This notebook followed a nanobody, a single-domain antibody fragment, modelled against the twitching motility protein PilT from Acidianus. The target sequence may be only one domain of that protein.

Target sequence: MECKCLDTDMLIDFLRGKKEAVNYIEKNKGFSLKTTVVNLFELYYGSFLRGKGKEEVDALKDALDILEFRYPEEAGKEFAELSKNGEIIDVRDLLIGVIARENGCTIVTGNAKHFSRINGLKVENYKEIR

Starting binder sequence: QVQLQESGGGLVQAGGSLRLSCTYSGQTSDILAMGWFRQAPGKERETVATIYPYLGTTQYADAVKGRFTISRDNAKDTVYLEMNSLKPEDTAVYYCASRDIDNEGYEYDNWGQGTQVTVSS

Predicted starting complex, target first:
Amino acid sequence: MECKCLDTDMLIDFLRGKKEAVNYIEKNKGFSLKTTVVNLFELYYGSFLRGKGKEEVDALKDALDILEFRYPEEAGKEFAELSKNGEIIDVRDLLIGVIARENGCTIVTGNAKHFSRINGLKVENYKEIR
Amino acid sequence: QVQLQESGGGLVQAGGSLRLSCTYSGQTSDILAMGWFRQAPGKERETVATIYPYLGTTQYADAVKGRFTISRDNAKDTVYLEMNSLKPEDTAVYYCASRDIDNEGYEYDNWGQGTQVTVSS
Repeated sequence: MECKCLDTDMLIDFLRGKKEAVNYIEKNKGFSLKTTVVNLFELYYGSFLRGKGKEEVDALKDALDILEFRYPEEAGKEFAELSKNGEIIDVRDLLIGVIARENGCTIVTGNAKHFSRINGLKVENYKEIR
Repeated sequence: QVQLQESGGGLVQAGGSLRLSCTYSGQTSDILAMGWFRQAPGKERETVATIYPYLGTTQYADAVKGRFTISRDNAKDTVYLEMNSLKPEDTAVYYCASRDIDNEGYEYDNWGQGTQVTVSS
């Protein structure tokens, strides 16, 4: 079964009930749905800033397979290569993308341009699927 | 709009069991999440259990884990709360609530009128 790694913006849209994100989850129930520990960190950070939503993040944590960060060499190499080419990327997006790539997952995001810079990473935009 | 109606509350001895039911109607295809909440006199309303149909997951307050079970029967448009090993501390008005798809918040949009659960020692 092919895996889909759900990015933070996709997950936020789902928790807010956005139709594109809800429909994506429903349409892709046959896939292994995952996210990373970095995405989970971003979601909990947001919930503590707002003072609410932790229970919703807990629901995602229980429903999804959470990919661990086990790829420091690969992430360091990718980040260095992008830096040498003058390409700026947020370190969190870099880590998310490398984790997804090393697990053979397609990253599912509304911000495909950031992830398209990561070599060998499959990218899918949930807002463009009908 | 989703309409919610609770039933199944009552008086029960400590250690006993009850099953609460919440029937829902209206635009039910719009339901993102449902939950049971409770409010004891003089206290703030608190989450008891929630269910996310699209995720297939449930969440429970620590105070009820292992004793309460939330479930959903799509054929009957009903959400249940099975309450076992009831304690006097579980005495409260229990509310069913739902969140709609395309709602831009974490707030539950639709609430039932509540059902009283009283646990005697």

Residues in both chains were counted straight along the sequences shown, not by an antibody numbering scheme.

The modelled site on the target was mostly helical. It offered a nonpolar surface (Ile12, Phe14, Leu15, Val22, Ile25, Ala59, Leu60, Ala63), basic residues (Arg16, Lys18, Lys19, Lys52) and acidic ones (Glu26, Glu55, Glu56), with Gly17 and Gly53 in loops. The binder met it largely through its second and third binding loops, CDR2 and CDR3, with a smaller share from CDR1.

Structures and effects alike were computed by a prediction model; nothing here was confirmed by experiment. Each variant was compared with the parent, the best design so far.

## Variant 1: positions 101 and 104

Logged leucine in place of Ile101 and leucine in place of Glu104, both in CDR3. Predicted affinity for the target: worsened. The parent was kept. In it, Ile101 rested against the target's Val22, while Glu104 formed salt bridges with Arg16 and Lys18. The variant's pose was too uncertain to read new contacts. A likely factor was charge, since leucine cannot form the salt bridges that Glu104 made.

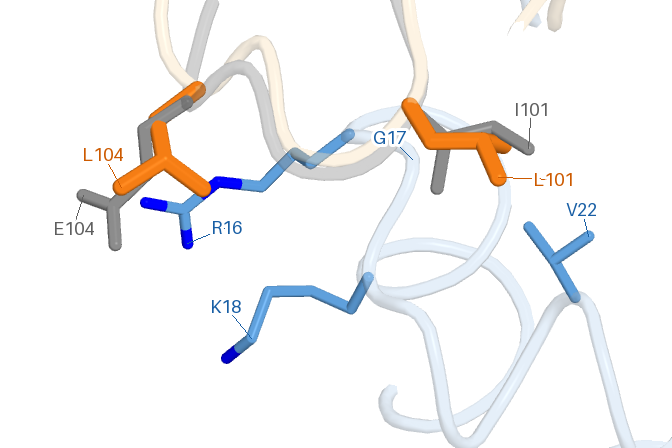
Leucine in place of Ile101 and of Glu104, with old side chains gray, new ones orange, and target residues Arg16, Gly17, Lys18 and Val22 blue. The close-ups each come from a single predicted structure, whose polar contacts are dashed; some don't hold up in repeat predictions, and the text doesn't count them.

## Variant 2: positions 101 and 104

With leucine in place of Ile101 and aspartate in place of Glu104, binding to the target was predicted to improve. This became the parent. Leu101 kept the contact with Val22. Asp104 kept the salt bridge with Lys18 but not the one with Arg16, whose backbone now hydrogen-bonded with that of the binder's Asn103. Leu55 lost its contact with Ala59. The two mutations were not separated, but beside the same Leu101, an acid at 104 fared better than leucine had, probably because it kept a negative charge near Lys18.

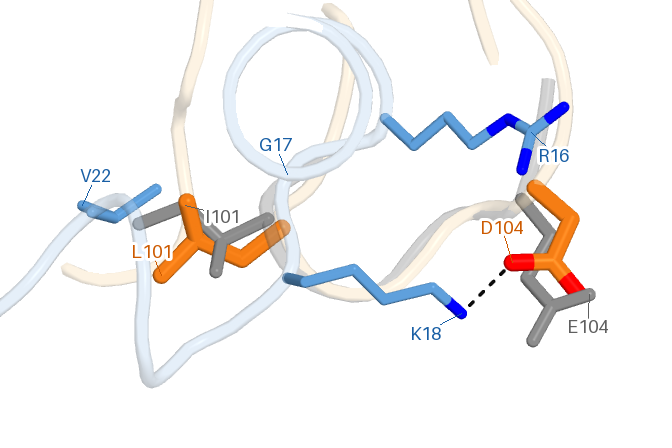
Leucine in place of Ile101 and aspartate in place of Glu104, near target residues Arg16, Gly17, Lys18 and Val22.

## Variant 3: position 52

Arginine in place of Tyr52, in CDR2 / the target: favorable, by prediction. The mutation was carried forward. Tyr52 had lain against Ala59; Arg52 kept that contact and added a salt bridge with Glu56. Elsewhere, Leu55 regained Ala59, Leu101 reached Gly17, and the backbone of Asp102 paired with that of Arg16, while Leu32 lost Phe14 and Thr57 lost Ala59. The gain plausibly came from placing a positive charge beside the acidic Glu56.

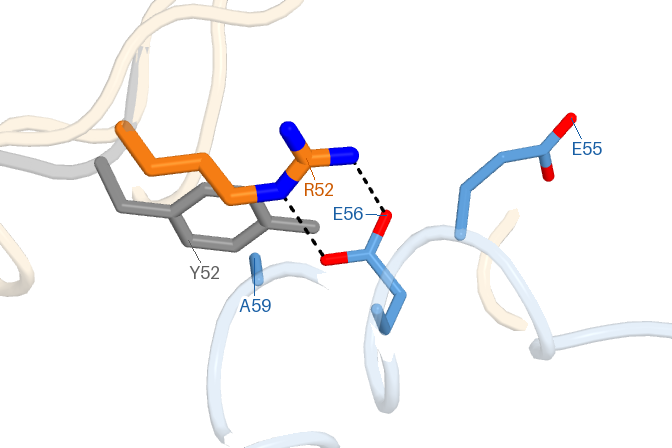
Arginine in place of Tyr52, near target residues Glu55, Glu56 and Ala59.

## Variant 4: positions 57 and 102

Logged asparagine in place of Thr57 and glutamate in place of Asp102. Predicted affinity for the target: sharply worsened. The parent was kept. Its Thr57 touched Ala63, and its Asp102 formed a salt bridge with Lys18 and backbone hydrogen bonds with Arg16 and Gly17. No reliable new pose emerged, and the pair could not show which mutation did the harm.

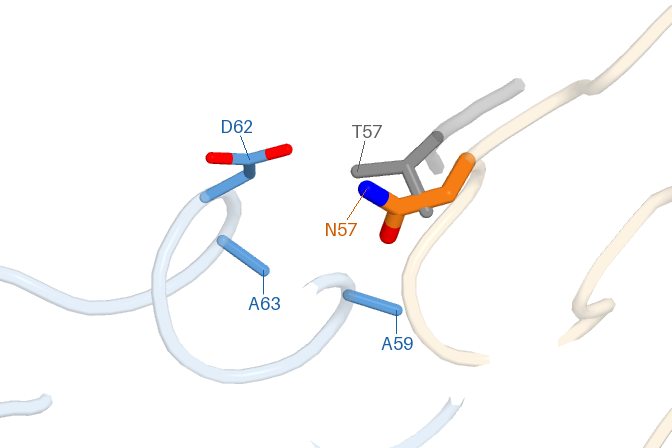
Asparagine in place of Thr57, near target residues Ala59, Asp62 and Ala63.

## Variant 5: positions 32 and 57

With phenylalanine in place of Leu32, in CDR1, and asparagine in place of Thr57, binding to the target was predicted to weaken greatly. The parent stayed. There, Leu32 sat against Gly17 and Thr57 against Ala63. The new contacts could not be read with confidence, and the two effects remained entangled.

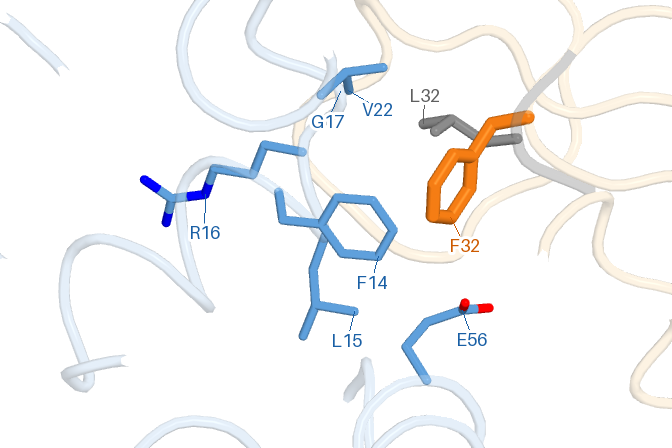
Phenylalanine in place of Leu32, laid onto the earlier design's pose, near target residues Phe14, Leu15, Arg16, Gly17, Val22 and Glu56.

## Variant 6: position 57

Asparagine in place of Thr57 / the target: strongly unfavorable, by prediction. The parent was unchanged. This mutation stood alone, so it was enough by itself for a large predicted loss. Thr57 had offered Ala63 a small side chain with a methyl group; asparagine's more polar amide probably suited that nonpolar neighbor less well. Variants 4 and 5 both carried Asn57, so they said little about Glu102 or Phe32.

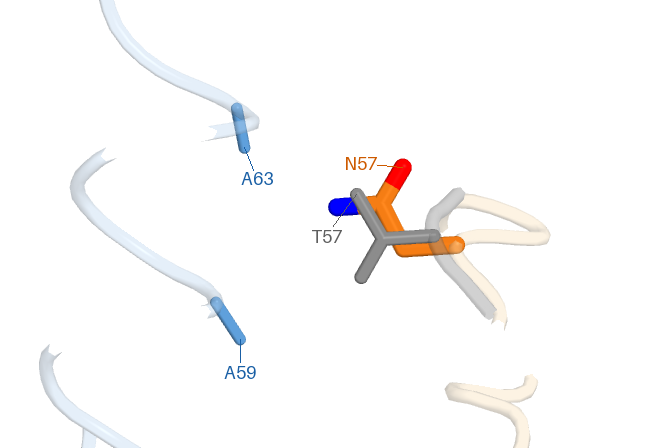
Asparagine in place of Thr57, laid onto the earlier design's pose, near target residues Ala59 and Ala63.

## Variant 7: positions 52, 54, 55 and 106

Logged tryptophan in place of Arg52, tryptophan in place of Tyr54, phenylalanine in place of Leu55 and arginine in place of Tyr106. Predicted affinity for the target: sharply worsened. The parent was kept. In it, Arg52 paired with Glu56, Tyr54 touched Phe14, Val22 and Glu26, and Leu55 covered Phe14, Ala59, Leu60 and Ala63. Tyr106 met Leu15, Arg16, Arg50, Gly53 and Glu56. The variant's own contacts were unclear. Uncharged Trp52 could not have kept the salt bridge, which may have contributed, but four mutations shared the loss.

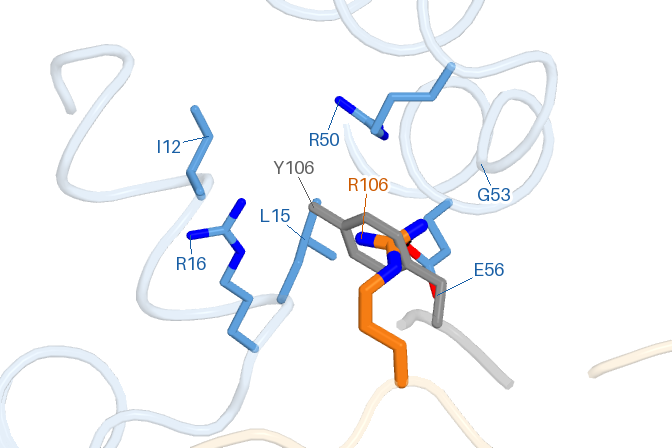
Arginine in place of Tyr106, near target residues Ile12, Leu15, Arg16, Arg50, Gly53 and Glu56.

## Variant 8: positions 102 and 104

With leucine in place of Asp102 and asparagine in place of Asp104, binding to the target was predicted to weaken greatly. The parent stayed. Both aspartates had formed salt bridges with Lys18, and neither replacement carries a charge. Losing both negative charges beside this lysine was the likeliest reason, although the new pose was unreliable and the mutations were not tested apart.

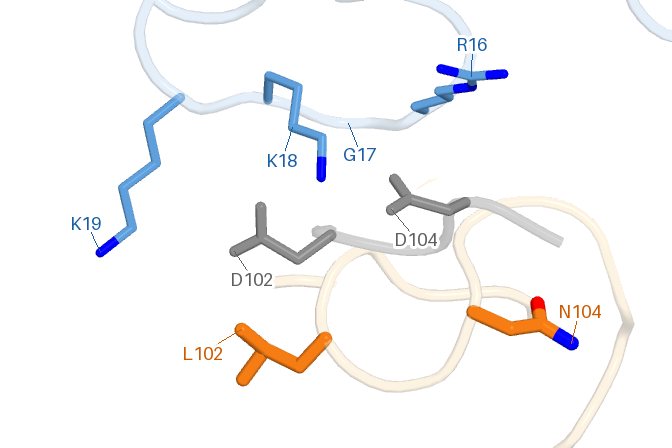
Leucine in place of Asp102 and asparagine in place of Asp104, laid onto the earlier design's pose, near target residues Arg16, Gly17, Lys18 and Lys19.

## Variant 9: positions 32, 54, 105 and 106

Phenylalanine in place of Leu32, of Tyr54 and of Tyr106, with arginine in place of Gly105 / the target: strongly unfavorable, by prediction. The parent was unchanged. Its Gly105 used its backbone to hydrogen-bond with Lys52; the other three positions held the contacts already described. Arg105 would have brought a positive charge towards that lysine, a possible cause of trouble. No trustworthy pose was available to check this, and no single mutation could be blamed.

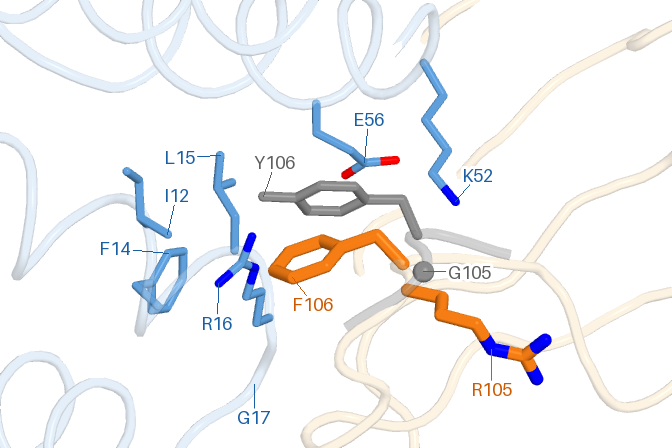
Phenylalanine in place of Tyr106 and arginine in place of Gly105, laid onto the earlier design's pose, near target residues Ile12, Phe14, Leu15, Arg16, Gly17, Lys52 and Glu56.

## Variant 10: positions 54 and 104

Logged asparagine in place of Tyr54 and glycine in place of Asp104. Predicted affinity for the target: sharply worsened. The parent was kept. Tyr54 had touched Phe14, Val22 and Glu26, and Asp104 had paired with Lys18. Asparagine has no aromatic ring and glycine no charge, so either contact may have suffered. The uncertain pose did not settle which mattered more.

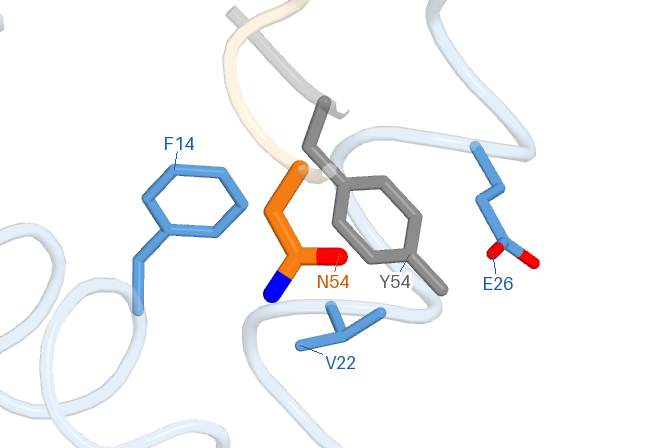
Asparagine in place of Tyr54, near target residues Phe14, Val22 and Glu26.

## Variant 11: position 102

With glutamate alone in place of Asp102, binding to the target was predicted to weaken. The parent stayed. Glu102 kept the salt bridge with Lys18 and the backbone bond with Gly17. It also lay against Lys18, and its side chain hydrogen-bonded to the backbone of Lys19. The backbone bond with Arg16 was gone. That loss may have counted, but the contacts as a whole did not clearly explain the result.

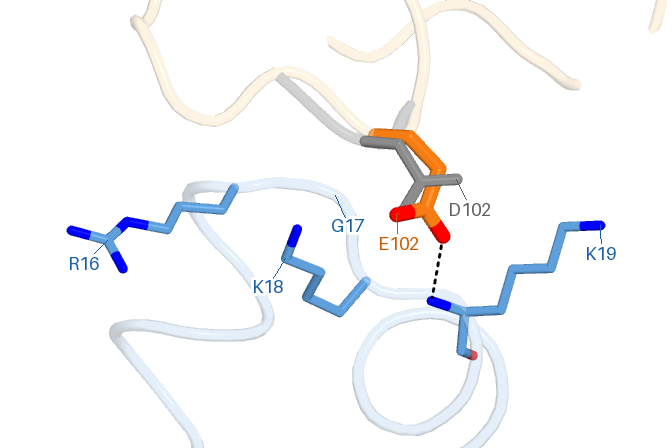
Glutamate in place of Asp102, near target residues Arg16, Gly17, Lys18 and Lys19.

## Variant 12: positions 30, 102, 105 and 109

Serine in place of Asp30, glutamate in place of Asp102, aspartate in place of Gly105 and asparagine in place of Asp109 / the target: favorable, by prediction. All four were carried forward. Positions 30 and 109 had no steady target contact before or after. Glu102 made the contacts seen in variant 11, this time with the Arg16 backbone bond intact. Asp105 formed salt bridges with Arg50 and Lys52, while Arg99 lost a hydrogen bond to the backbone of Leu15. The new negative charge at 105 plausibly helped, but the group was not dissected.

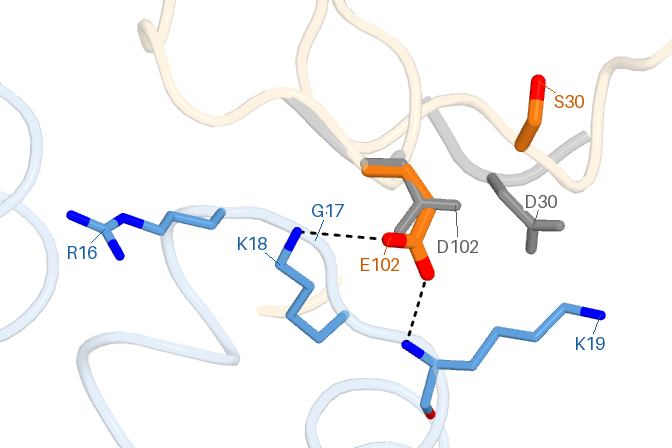
Glutamate in place of Asp102 and serine in place of Asp30, near target residues Arg16, Gly17, Lys18 and Lys19.

## Variant 13: positions 32 and 108

Logged phenylalanine in place of Leu32 and tryptophan in place of Tyr108. Predicted affinity for the target: improved. This became the parent. Leu32 had made only faint contact with the site; Phe32 settled against Phe14, Leu15, Gly17 and Val22. Position 108 had no steady target contact with either residue. Gln59 gained Ala59 but lost a hydrogen bond to the backbone of Glu55. The larger aromatic side chain at 32 was a plausible source of the gain, though Trp108 was never tested separately.

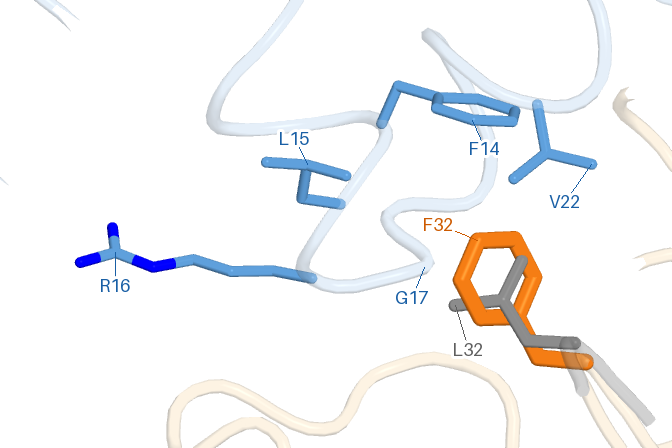
Phenylalanine in place of Leu32, near target residues Phe14, Leu15, Arg16, Gly17 and Val22.

## Variant 14: positions 99 and 104

With threonine in place of Arg99 and phenylalanine in place of Asp104, binding to the target was predicted to weaken greatly. The parent stayed. Its Arg99 formed a salt bridge with Glu56, and its Asp104 formed one with Lys18 while lying against Arg16. Both replacements are uncharged, so losing these pairings probably hurt. The pose was unreliable, and the shares were not separated.

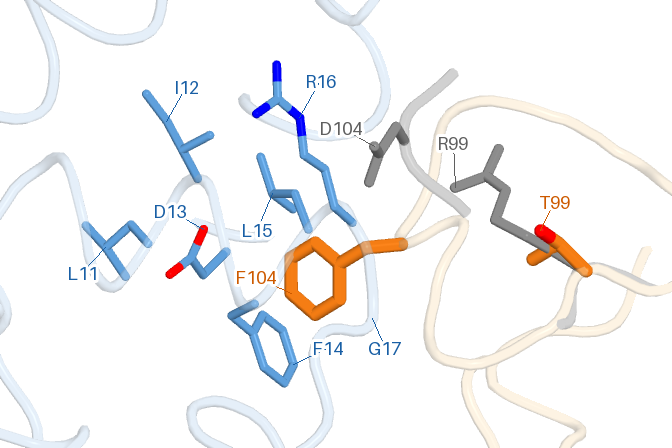
Phenylalanine in place of Asp104 and threonine in place of Arg99, laid onto the earlier design's pose, near target residues Leu11, Ile12, Asp13, Phe14, Leu15, Arg16 and Gly17.

## Variant 15: positions 55 and 99

Tyrosine in place of Leu55 and histidine in place of Arg99 / the target: strongly unfavorable, by prediction. The parent was unchanged. Leu55 had covered Phe14, Ala59, Leu60 and Ala63, and Arg99 had paired with Glu56. Tyrosine is bulkier and brings a polar hydroxyl to a nonpolar area, which may have fitted poorly. The loss could not be assigned to either mutation, and the new contacts were not dependable.

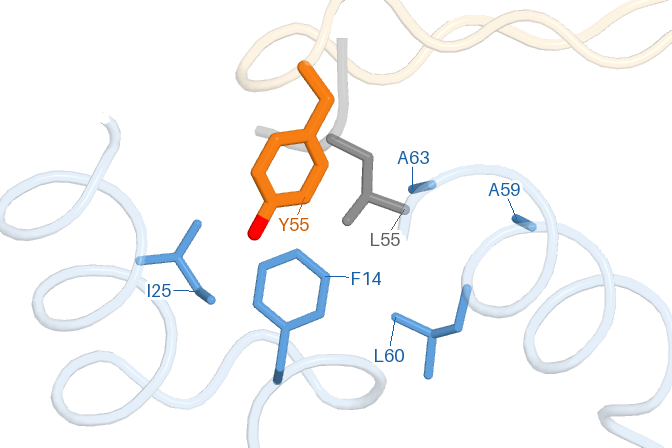
Tyrosine in place of Leu55, laid onto the earlier design's pose, near target residues Phe14, Ile25, Ala59, Leu60 and Ala63.

## Variant 16: position 106

Logged aspartate in place of Tyr106. Predicted affinity for the target: sharply worsened. The parent was kept. Tyr106 had spread across Leu15, Arg16, Gly53 and Glu56. Aspartate is smaller, has no ring to cover that surface, and would add a negative charge near Glu56. This probably explained the loss, though no confident pose was there to confirm it. The mutation was tested alone, so the large effect belonged to this position.

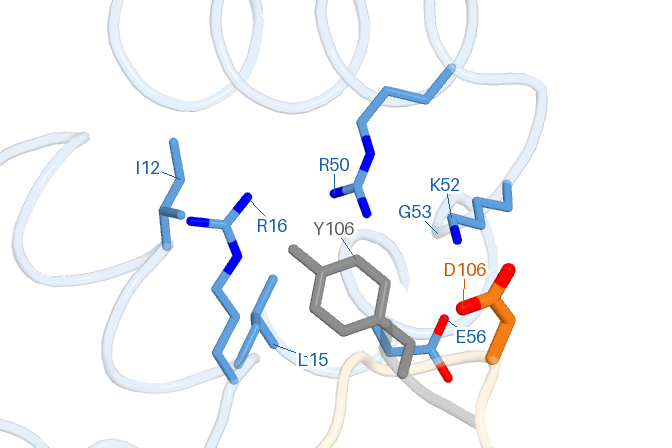
Aspartate in place of Tyr106, laid onto the earlier design's pose, near target residues Ile12, Leu15, Arg16, Arg50, Lys52, Gly53 and Glu56.

## The best design

The parent from variant 13 remained the best overall. It was predicted to bind far better than the starting design, with moderate confidence in its modelled interface.

Best binder sequence: QVQLQESGGGLVQAGGSLRLSCTYSGQTSSIFAMGWFRQAPGKERETVATIRPYLGTTQYADAVKGRFTISRDNAKDTVYLEMNSLKPEDTAVYYCASRDLENDDYEWNNWGQGTQVTVSS

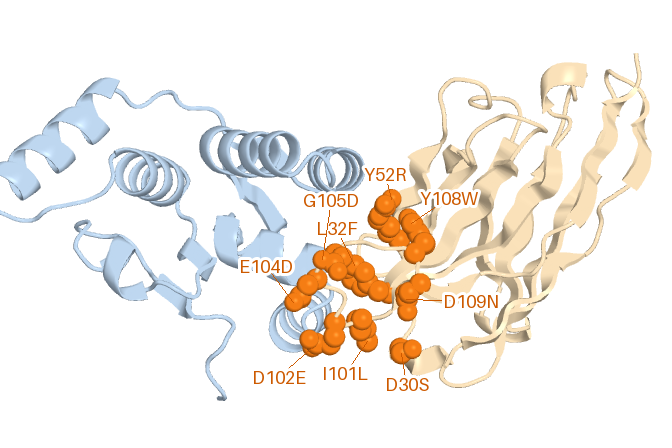
The whole final complex, with the target pale blue, the binder pale orange, and side chains that differ from the start shown as orange spheres.

## What this target wants from a binder

The predictions favored matching each part of the site with its own chemistry. The clearest lessons came from mutations tested alone. Arginine suited position 52, beside Glu56 and Ala59. Threonine at 57 was much preferred to asparagine near Ala63, and tyrosine at 106 was much preferred to aspartate.

Other lessons were less certain because mutations came together. Leucine at 55 and tyrosine at 54 served the nonpolar surface around Phe14, and every variant that replaced either one lost heavily. Phenylalanine at 32 accompanied both losses and a gain, so its benefit may depend on its companions. Arginine at 99 appeared useful opposite Glu56.

Facing Arg16, Lys18 and Lys52, the predictions favored acidic side chains at 102, 104 and 105. At 102 the choice of acid depended on context: glutamate was worse alone but part of a later gain. At 104, every uncharged replacement appeared in a losing variant. The main things to avoid were asparagine at 57, aspartate at 106 and, more tentatively, removing negative charge near Lys18 or adding positive charge near Lys52.